# Fitting a minibinder to a ferritin-like protein

The surface our binder covers is mostly helical and rich in acidic side chains, with a pair of neighbouring isoleucines forming a hydrophobic patch among the charges. It belongs to a starvation-inducible DNA-binding protein, a ferritin-like protein from the Terrabacteria group.

Here is the target: MNNQLHNGLNQQVANLATLFTKLHHFHWFIEGKGFFTLHEKFESLYDEVNELYDAFAERLIIIGGKPASTLSAYLKLTTLKETETLDSKLMVDELVDDLKQLVTEFKALTKESQSQEDEQTADMLIGAVASFEKHIWMFSAFNK

And here is our starting minibinder, 78 residues long: SKRQLEKLEKRLWKRLKKLRKEIRKKMKAGEDVRKEKKKARMVSKAMRKIQLALYLGWPEEMKRRVLREARRVAKKVL

Modelled complex:
């Protein structure tokens, strides 16, 4: 509670690290219909997620926090669930659900950033929300 | 070169805010924003590296490298 922004950013560092791993699982094991599209889209997305992961951790440092940086810490902090599914429809459904979860959390953290007059952190979060909302739409459409 | 980094960071932030406004305006008009978004990412990353160097007190050699890279970015986006 003392610094909800620090705690929230740290949770998102863990979430982005977790999603990065999940997207690699999807990328490696995707088969069947849509292989060319999904194999490439999972890769482009984990590249984006990795960039955000670094950006959020570095922003946390700049504003006086300390990012979690061990896999065990990430698993304790993440709000996402790991998966071993090999079902391509479930991969996409789970990705959409995870992105929706992160958008909800990013929006709440945006409000916290604004309440602390941290314009730059809010800017980063707003940009990430816009990008993830586009991905949600595209992946949701793919599974329809 | 603490002062040079601080001055450049302020210019980049000012540019980033302008880029964000331009992106919002173009999106509302249905225009393509891919180039503006790419510039915004470049500016944001350069600003972040400056802020890290200053906050963590990086050695002067490293600060000079950050300044050179940030100036290269500034030439493309300012």
């Amino acid at each position: 509670m003392n610094n909800q922004l620090h705690n929230g950013l740290n949770q998102q560092v863990a979430n982005l690290a977790t999603l990065f791993t999940k997207l690699h699982h999807f990328h490696w094991f995707i088969e069947g219909k849509g292989f060319f599209t999904l194999h490439e889209k999972f890769e482009s997305l984990y590249d984006e997620v990795n960039e955000l992961y670094d950006a959020f951790a570095e922003r946390l440092i700049i504003i006086g926090g300390k990012p979690a940086s061990t896999l065990s810490a990430y698993l304790k902090l993440t709000t996402l669930k790991e998966t071993e599914t090999l079902d391509s429809k479930l991969m996409v459904d789970e990705l959409v659900d995870d992105l929706k979860q992160l958008v909800t959390e990013f929006k709440a953290l945006t409000k916290e950033s604004q309440s602390q007059e941290d314009e730059q952190t809010a800017d980063m979060l707003i940009g990430a929300v816009a990008s993830f909302e586009k991905h949600i739409w595209m992946f949701s459409a793919f599974n329809k | 070169s603490k002062r040079q980094l601080e001055k450049l960071e302020k210019r980049l932030w000012k540019r980033l805010k302008k880029l964000r406004k331009e992106i919002r305006k173009k999106m509302k008009a249905g225009e393509d924003v891919r180039k503006e978004k790419k510039k915004a990412r470049m500016v944001s990353k350069a600003m972040r590296k400056i802020q890290l160097a200053l906050y963590l007190g990086w050695p002067e050699e490293m600060k000079r490298r950050v300044l050179r890279e940030a100036r290269r970015v500034a030439k493309k986006v300012l």

The binder's first helix lies against the target's Glu119, Gln120 and Asp123, while its second crosses the target's Glu58, Ile61 and Ile62. Every structure here is predicted, and every change in binding is computed from those structures, not measured. A script chooses the swaps and applies them to the current lead, the best design so far.

## 1. K49R

We begin with mutant K49R; predicted target binding is preserved. Lys49, on the binder's second helix, forms a salt bridge with the target's Glu58. Arginine keeps the charge but finds no lasting partner, so that bridge looks dispensable. The starting design remains the current lead.

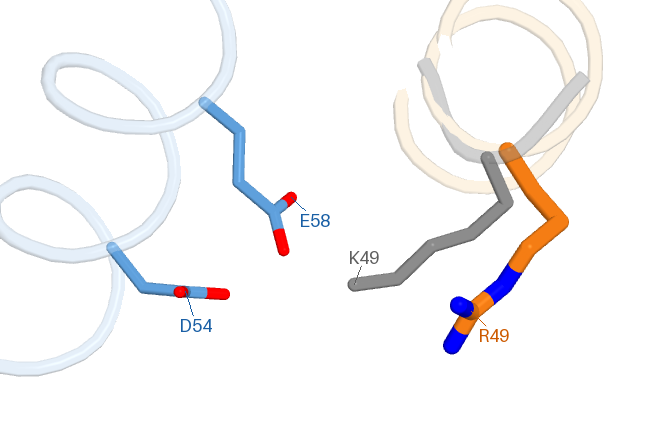
K49R is shown with the old side chain in gray, the new one in orange, and the target's Asp54 and Glu58 in blue. Only one of the repeated predictions is pictured each time, with dashes for its possible hydrogen bonds; a bond that most other predictions lack is treated as absent in the text.

## 2. L52R

The L52R variant, modelled with the target, is seemingly a far weaker binder. The binder's Leu52 nestles against the target's Glu58, Ile61 and Ile62; with arginine, no reliable complex emerges. Forcing a charge against the isoleucines probably costs more than the nearby glutamate can repay. We keep leucine.

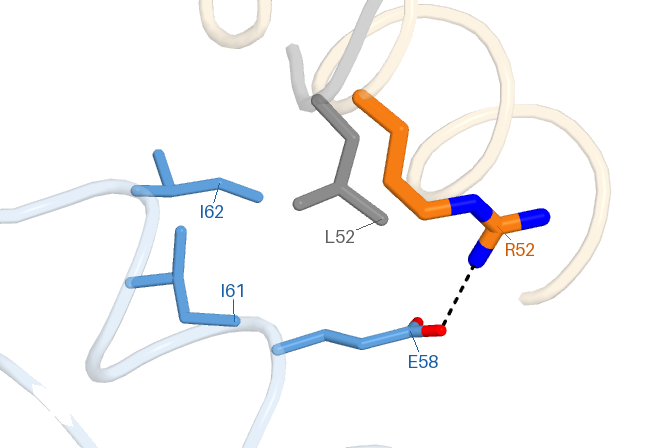
L52R sits beside the target's Glu58, Ile61 and Ile62.

## 3. E9S

As a result of E9S, predicted affinity neither rises nor falls appreciably. Glu9, on the binder's first helix, hydrogen-bonds to the target's Gln120, and the shorter serine gives that up. The bond apparently contributes little, and the current lead stands.

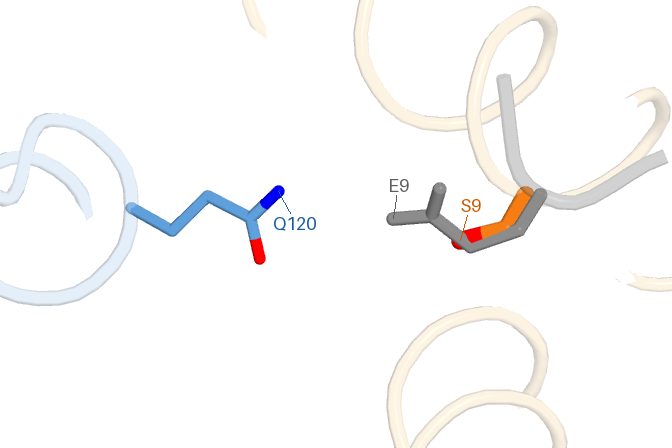
E9S appears with the target's Gln120.

## 4. W13L+Q51V

The computed verdict on W13L+Q51V is greatly reduced binding. The binder's Trp13 spreads over the target's Glu119, Gln120 and Asp123, while its Gln51 rests on the target's Ile62 and hydrogen-bonds to Gln120. The variant cannot be placed with confidence and is dropped. Leucine offers less surface and valine no side-chain hydrogen bond, so either could be responsible.

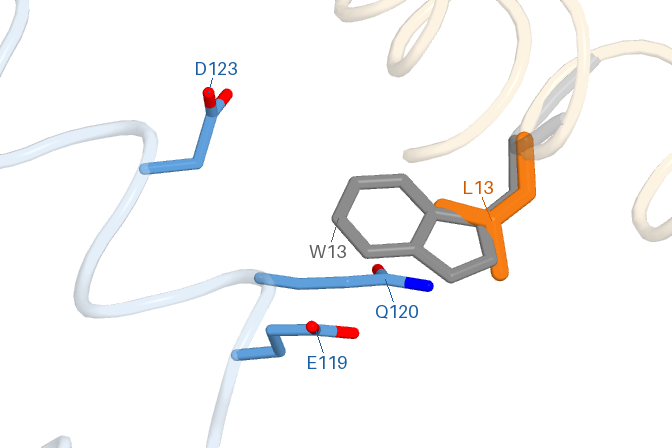
W13L, with the variant laid onto the earlier design's pose, faces the target's Glu119, Gln120 and Asp123.

## 5. R48N+K49H

In the R48N+K49H variant, predicted recognition of the target is far poorer. Both original side chains form salt bridges with the target's Glu58, and the arginine also leans on the target's Ala55. Afterwards, the binder's position is uncertain. Removing positive charge opposite an acidic surface is a plausible cause, though we cannot divide the blame. Neither swap stays.

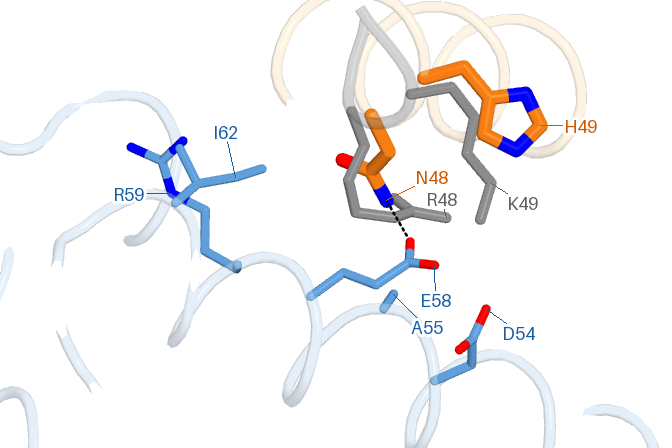
R48N+K49H is drawn with the target's Asp54, Ala55, Glu58, Arg59 and Ile62.

## 6. L52F+Y55L+L56F

Now take mutant L52F+Y55L+L56F; predicted binding is sharply diminished. These second-helix positions gather around the target's Ile61, with the binder's Leu52 and Tyr55 pressed against it and Leu56 just grazing it. The replacements are all hydrophobic, yet yield no dependable arrangement, which suggests that shape matters here too. The current lead is unchanged.

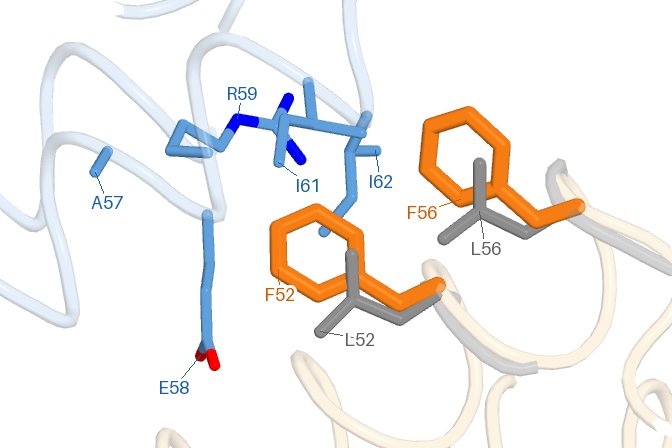
L52F and L56F, with the variant overlaid on the earlier design's pose, appear near the target's Glu58, Ile61 and Ile62.

## 7. Y55K

Modelled in complex, the Y55K variant appears to be a stronger binder. The binder's Tyr55 lies against the target's Ile61, whereas lysine lies against neighbouring Ile62. Its flexible carbon chain may fit the patch more easily, and its charge may suit the acidic surroundings, although no salt bridge appears. This design becomes the current lead.

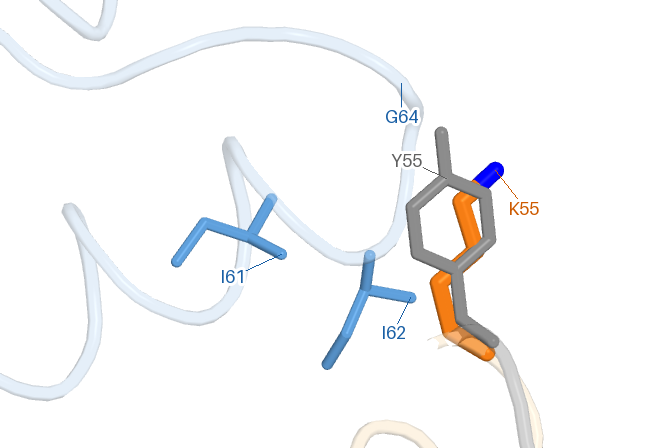
Y55K is shown beside the target's Ile61, Ile62 and Gly64.

## 8. R48K+Q51Y

With R48K+Q51Y, expected affinity decreases steeply. The binder's Arg48 pairs with the target's Glu58, and its Gln51 spans the target's Ile62 and Gln120; the variant has no trustworthy placement. Lysine keeps the charge but lacks arginine's broad hydrogen-bonding head, while tyrosine adds considerable bulk. Either might disturb the fit, and we take neither.

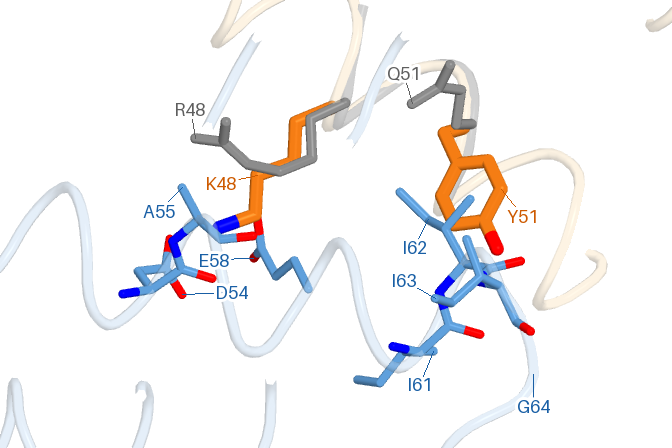
R48K+Q51Y, laid onto the earlier design's pose, is shown with target residues including Asp54, Glu58 and Ile62.

## 9. L78M

For L78M, the verdict is essentially unchanged binding in the model. This is the binder's terminal residue, in a loop, and neither leucine nor methionine engages the target. A mild swap outside the interface presumably has little to act on, and we leave it behind.

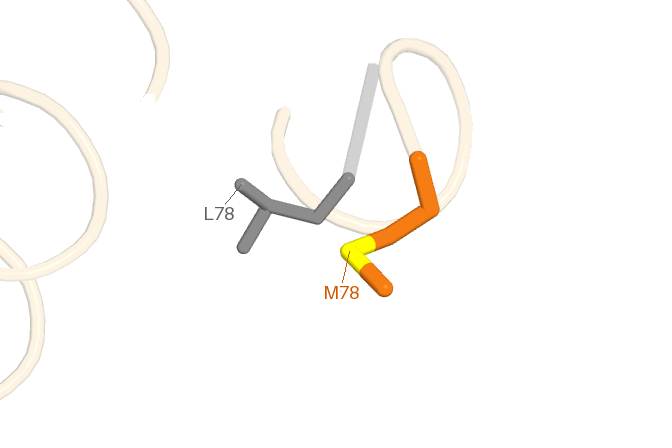
L78M is shown with no target residue close enough to draw.

## 10. E36N+R41F

In the E36N+R41F variant, predicted recognition is intact. On the binder's second helix, position 36 has no stable partner before or after. The binder's Arg41 only brushes the target's Glu51, whereas phenylalanine settles against it, presumably along its carbon stem. That closer contact brings no net gain here, so the current lead stays.

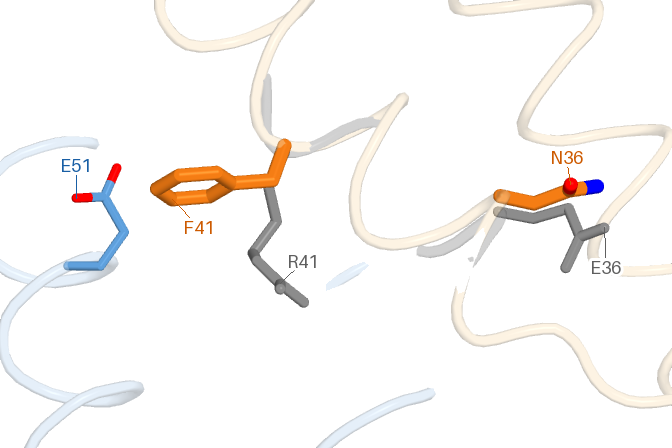
E36N+R41F appears with the target's Glu51.

## 11. Q51Y

Here is mutant Q51Y on its own; computed binding is greatly diminished. Where glutamine touches the target's Ile62 and hydrogen-bonds to Gln120, tyrosine leaves us without a credible complex. The rigid ring probably cannot fit where the slender amide does. We discard this swap, which could by itself account for design 8, leaving the effect of R48K unknown.

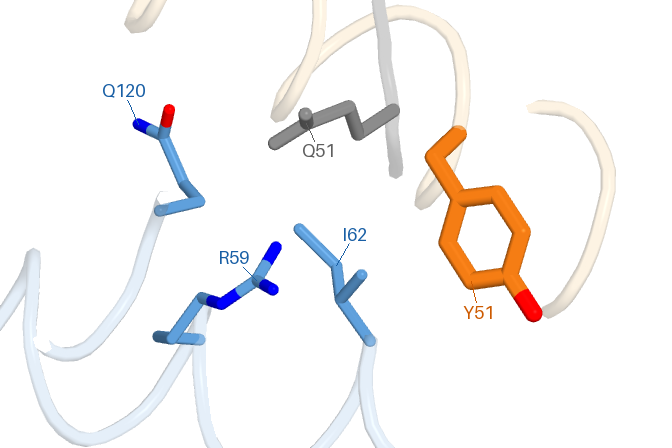
Q51Y is drawn among the target's Arg59, Ile62 and Gln120.

## 12. M27L+R41F

The modelled M27L+R41F variant looks like a stronger binder. On the binder's first helix, Met27 has no persistent contact, but leucine rests on the target's Ala130 and Lys134, both of which offer nonpolar carbon. Phenylalanine again meets the target's Glu51. Since R41F brings no gain alongside E36N, I suspect the leucine or the combination, though M27L is not tested alone.

Elsewhere, the binder's Lys17 gains a salt bridge to the target's Glu119, and its Lys37 pairs with the target's Glu48 and hydrogen-bonds to Ser131. The target's Glu58 loses its packing with the binder's Arg48 and its bridge to Lys49. Both swaps join Y55K in the current lead.

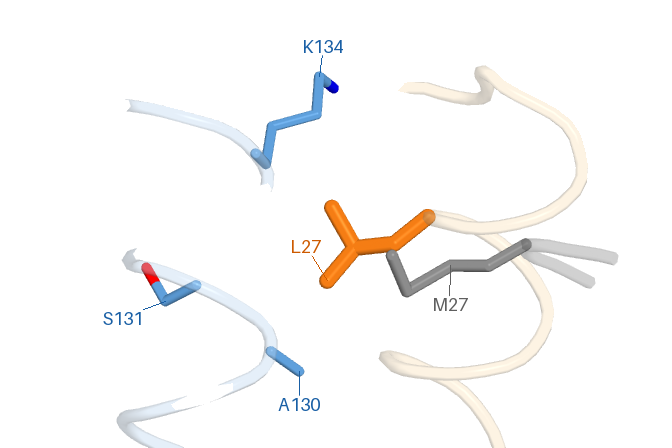
M27L faces the target's Ala130, Ser131 and Lys134.

## 13. W13F+F41R+A74V

As a result of W13F+F41R+A74V, predicted affinity drops sharply. The binder's Phe13 keeps tryptophan's partners, its restored Arg41 adds a salt bridge to the target's Glu51, and its third-helix position 74 stays out of contact. The binder's Lys49 also regains its bridge.

However, the binder's Leu27 leaves the target's Ala130, and its Lys37 releases the target's Glu48 and Ser131. Perhaps the smaller ring or the returning arginine shifts how the helices sit, but the contacts do not single out a cause. We keep the current lead.

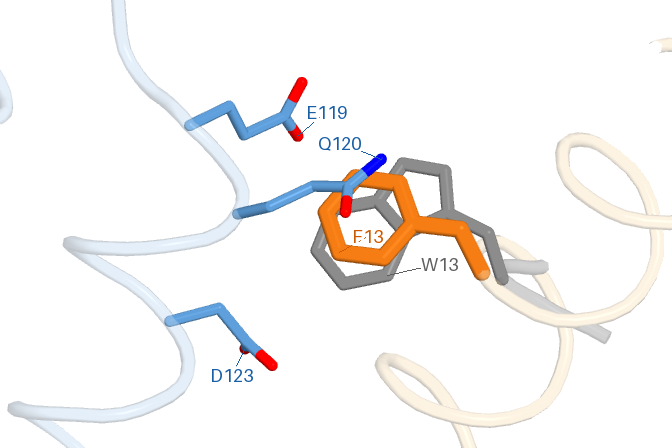
W13F is shown against the target's Glu119, Gln120 and Asp123.

## 14. L16A+R20Y+R48V

The predicted verdict on L16A+R20Y+R48V is severely reduced binding. In the current lead, the binder's Leu16 skims the target's Asp123, and its Arg20 forms a salt bridge there. Its Arg48 bridges to the target's Asp54 and Glu58 while lying across Ala55 and Ile62. The variant finds no convincing orientation, plausibly because both helices lose a positive charge facing acid. We set it aside.

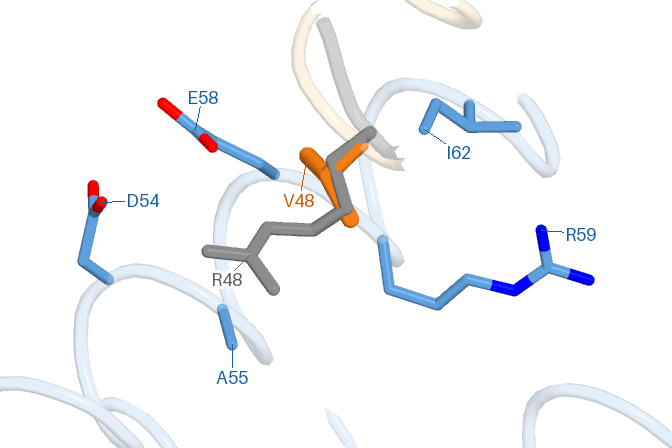
R48V appears with the target's Asp54, Ala55, Glu58, Arg59 and Ile62.

## 15. E31Y+K37T+M47L

In the E31Y+K37T+M47L variant, modelled recognition is poorer. Tyrosine at binder loop position 31 loses glutamate's faint contact with the target's Lys134. Threonine, short and uncharged, gives up lysine's links to the target's Glu48 and Ser131. The binder's Leu47 sits more firmly on the target's Gln120 than methionine does.

The binder also gains contacts around the target's Glu58 and Arg59, but its own Glu9 and Leu27 lose their partners. The losses seem to outweigh the gains, with K37T a likely but unproven contributor. Nothing carries forward.

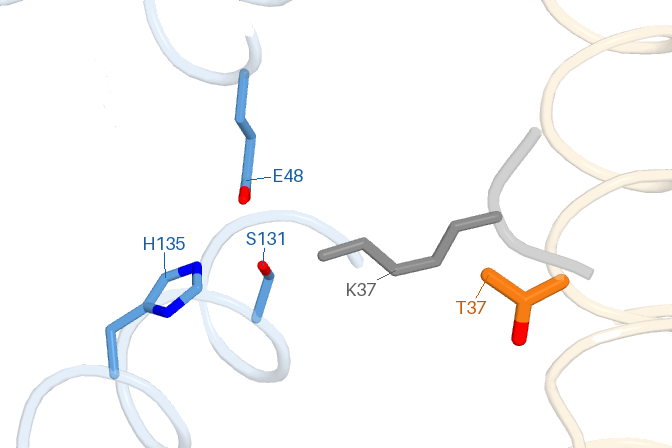
K37T is drawn near the target's Glu48, Ser131 and His135.

## 16. K28A

Consider mutant K28A; predicted binding is diminished. Neither side chain at this first-helix position holds on to the target, so direct contacts do not explain it. Although the binder's Lys49 bridge returns, its Leu27 leaves the target's Ala130 and Lys134, and its Lys17 lets go of the target's Glu119. An indirect effect on charge or helix placement is possible. We retain the lysine.

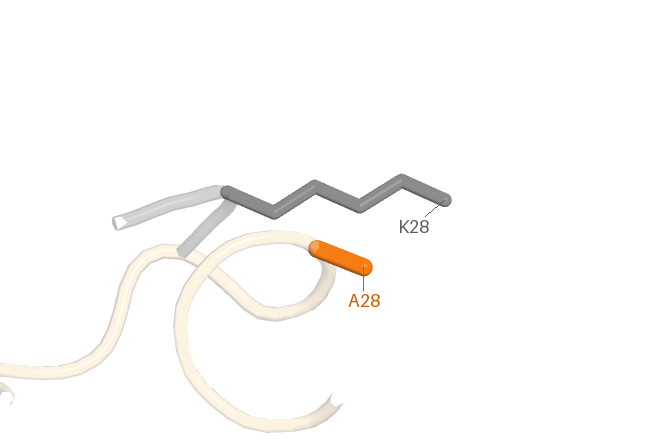
K28A is shown without target residues, as none lies near enough.

## 17. F41R+Q51R+L52I

The F41R+Q51R+L52I variant, as modelled, seems a much weaker binder. It replaces the ring against the target's Glu51, the amide bonded to the target's Gln120, and the leucine on the isoleucine patch, and no reliable binding mode remains. Arginine may crowd binder position 51, and isoleucine branches closer to the backbone than leucine, but we cannot separate these effects. The current lead stands.

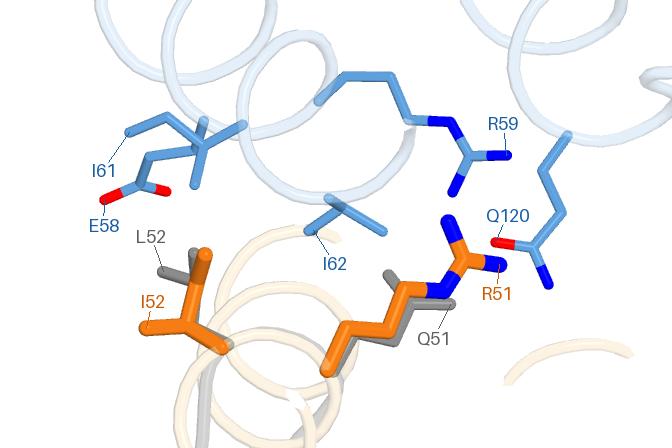
Q51R and L52I, with the variant laid onto the earlier design's pose, face the target's Glu58, Arg59, Ile61, Ile62 and Gln120.

## 18. E22K+S44D+M62E

As a result of E22K+S44D+M62E, computed affinity increases. Binder positions 22 and 62, on the first and third helices, make no lasting contact either way. On the second, Asp44 just reaches the target's Ala55, where serine has no partner.

The clearer changes lie elsewhere: the binder's Arg20 now rests on the target's Met124, and its Arg24 and Lys49 form salt bridges with the target's Asp123 and Glu58, respectively. The helices may have settled differently, but no single swap can claim the credit. All three enter the current lead.

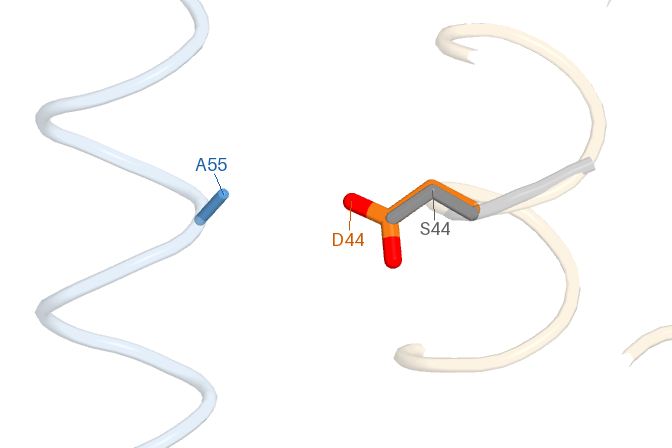
S44D is shown beside the target's Ala55.

## What this target wants

Our best design carries E22K+M27L+R41F+S44D+Y55K+M62E and is predicted to bind far better than the starting one.

Here is its sequence: SKRQLEKLEKRLWKRLKKLRKKIRKKLKAGEDVRKEKKKAFMVDKAMRKIQLALKLGWPEEEKRRVLREARRVAKKVL

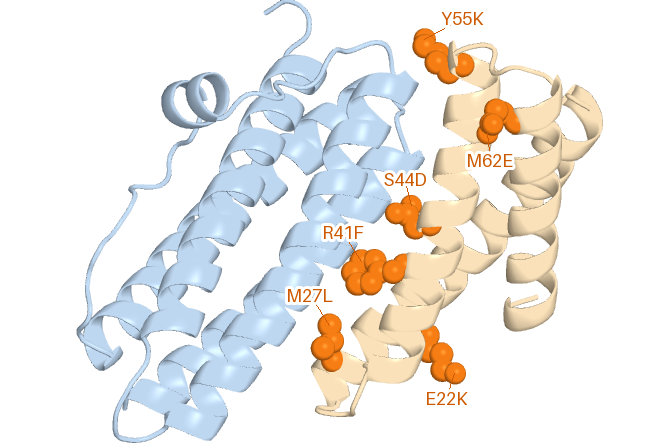
The whole final complex shows the target in pale blue, the binder in pale orange, and side chains that differ from the start as orange spheres.

The predictions favor a close fit around the target's Ile61 and Ile62, with leucine at binder position 52 and a slender, hydrogen-bonding glutamine at 51. Single swaps support both. They also prefer lysine to tyrosine at binder position 55, although that lysine holds no persistent contact in the final complex, where the binder's Leu56 helps cover the patch.

Around this core, they favor long, positive side chains facing the target's acids. The binder's Arg48 meets the target's Asp54 and Glu58, its Arg20 and Arg24 meet Asp123, its Lys17 meets Glu119, and its Lys37 meets Glu48. The binder's Trp13, Leu27 and Phe41 add nonpolar packing. These preferences are less certain, since they rest on contacts and combined swaps. Binder positions 9, 49 and 78 tolerate the single swaps tried.

Finally, the predictions argue against arginine at binder position 52, a bulky ring at 51, and stripping away positive charge, even at Lys28, which has no direct partner. They also caution against trusting an extra salt bridge by itself, since a design can gain one while the rest of its interface loosens.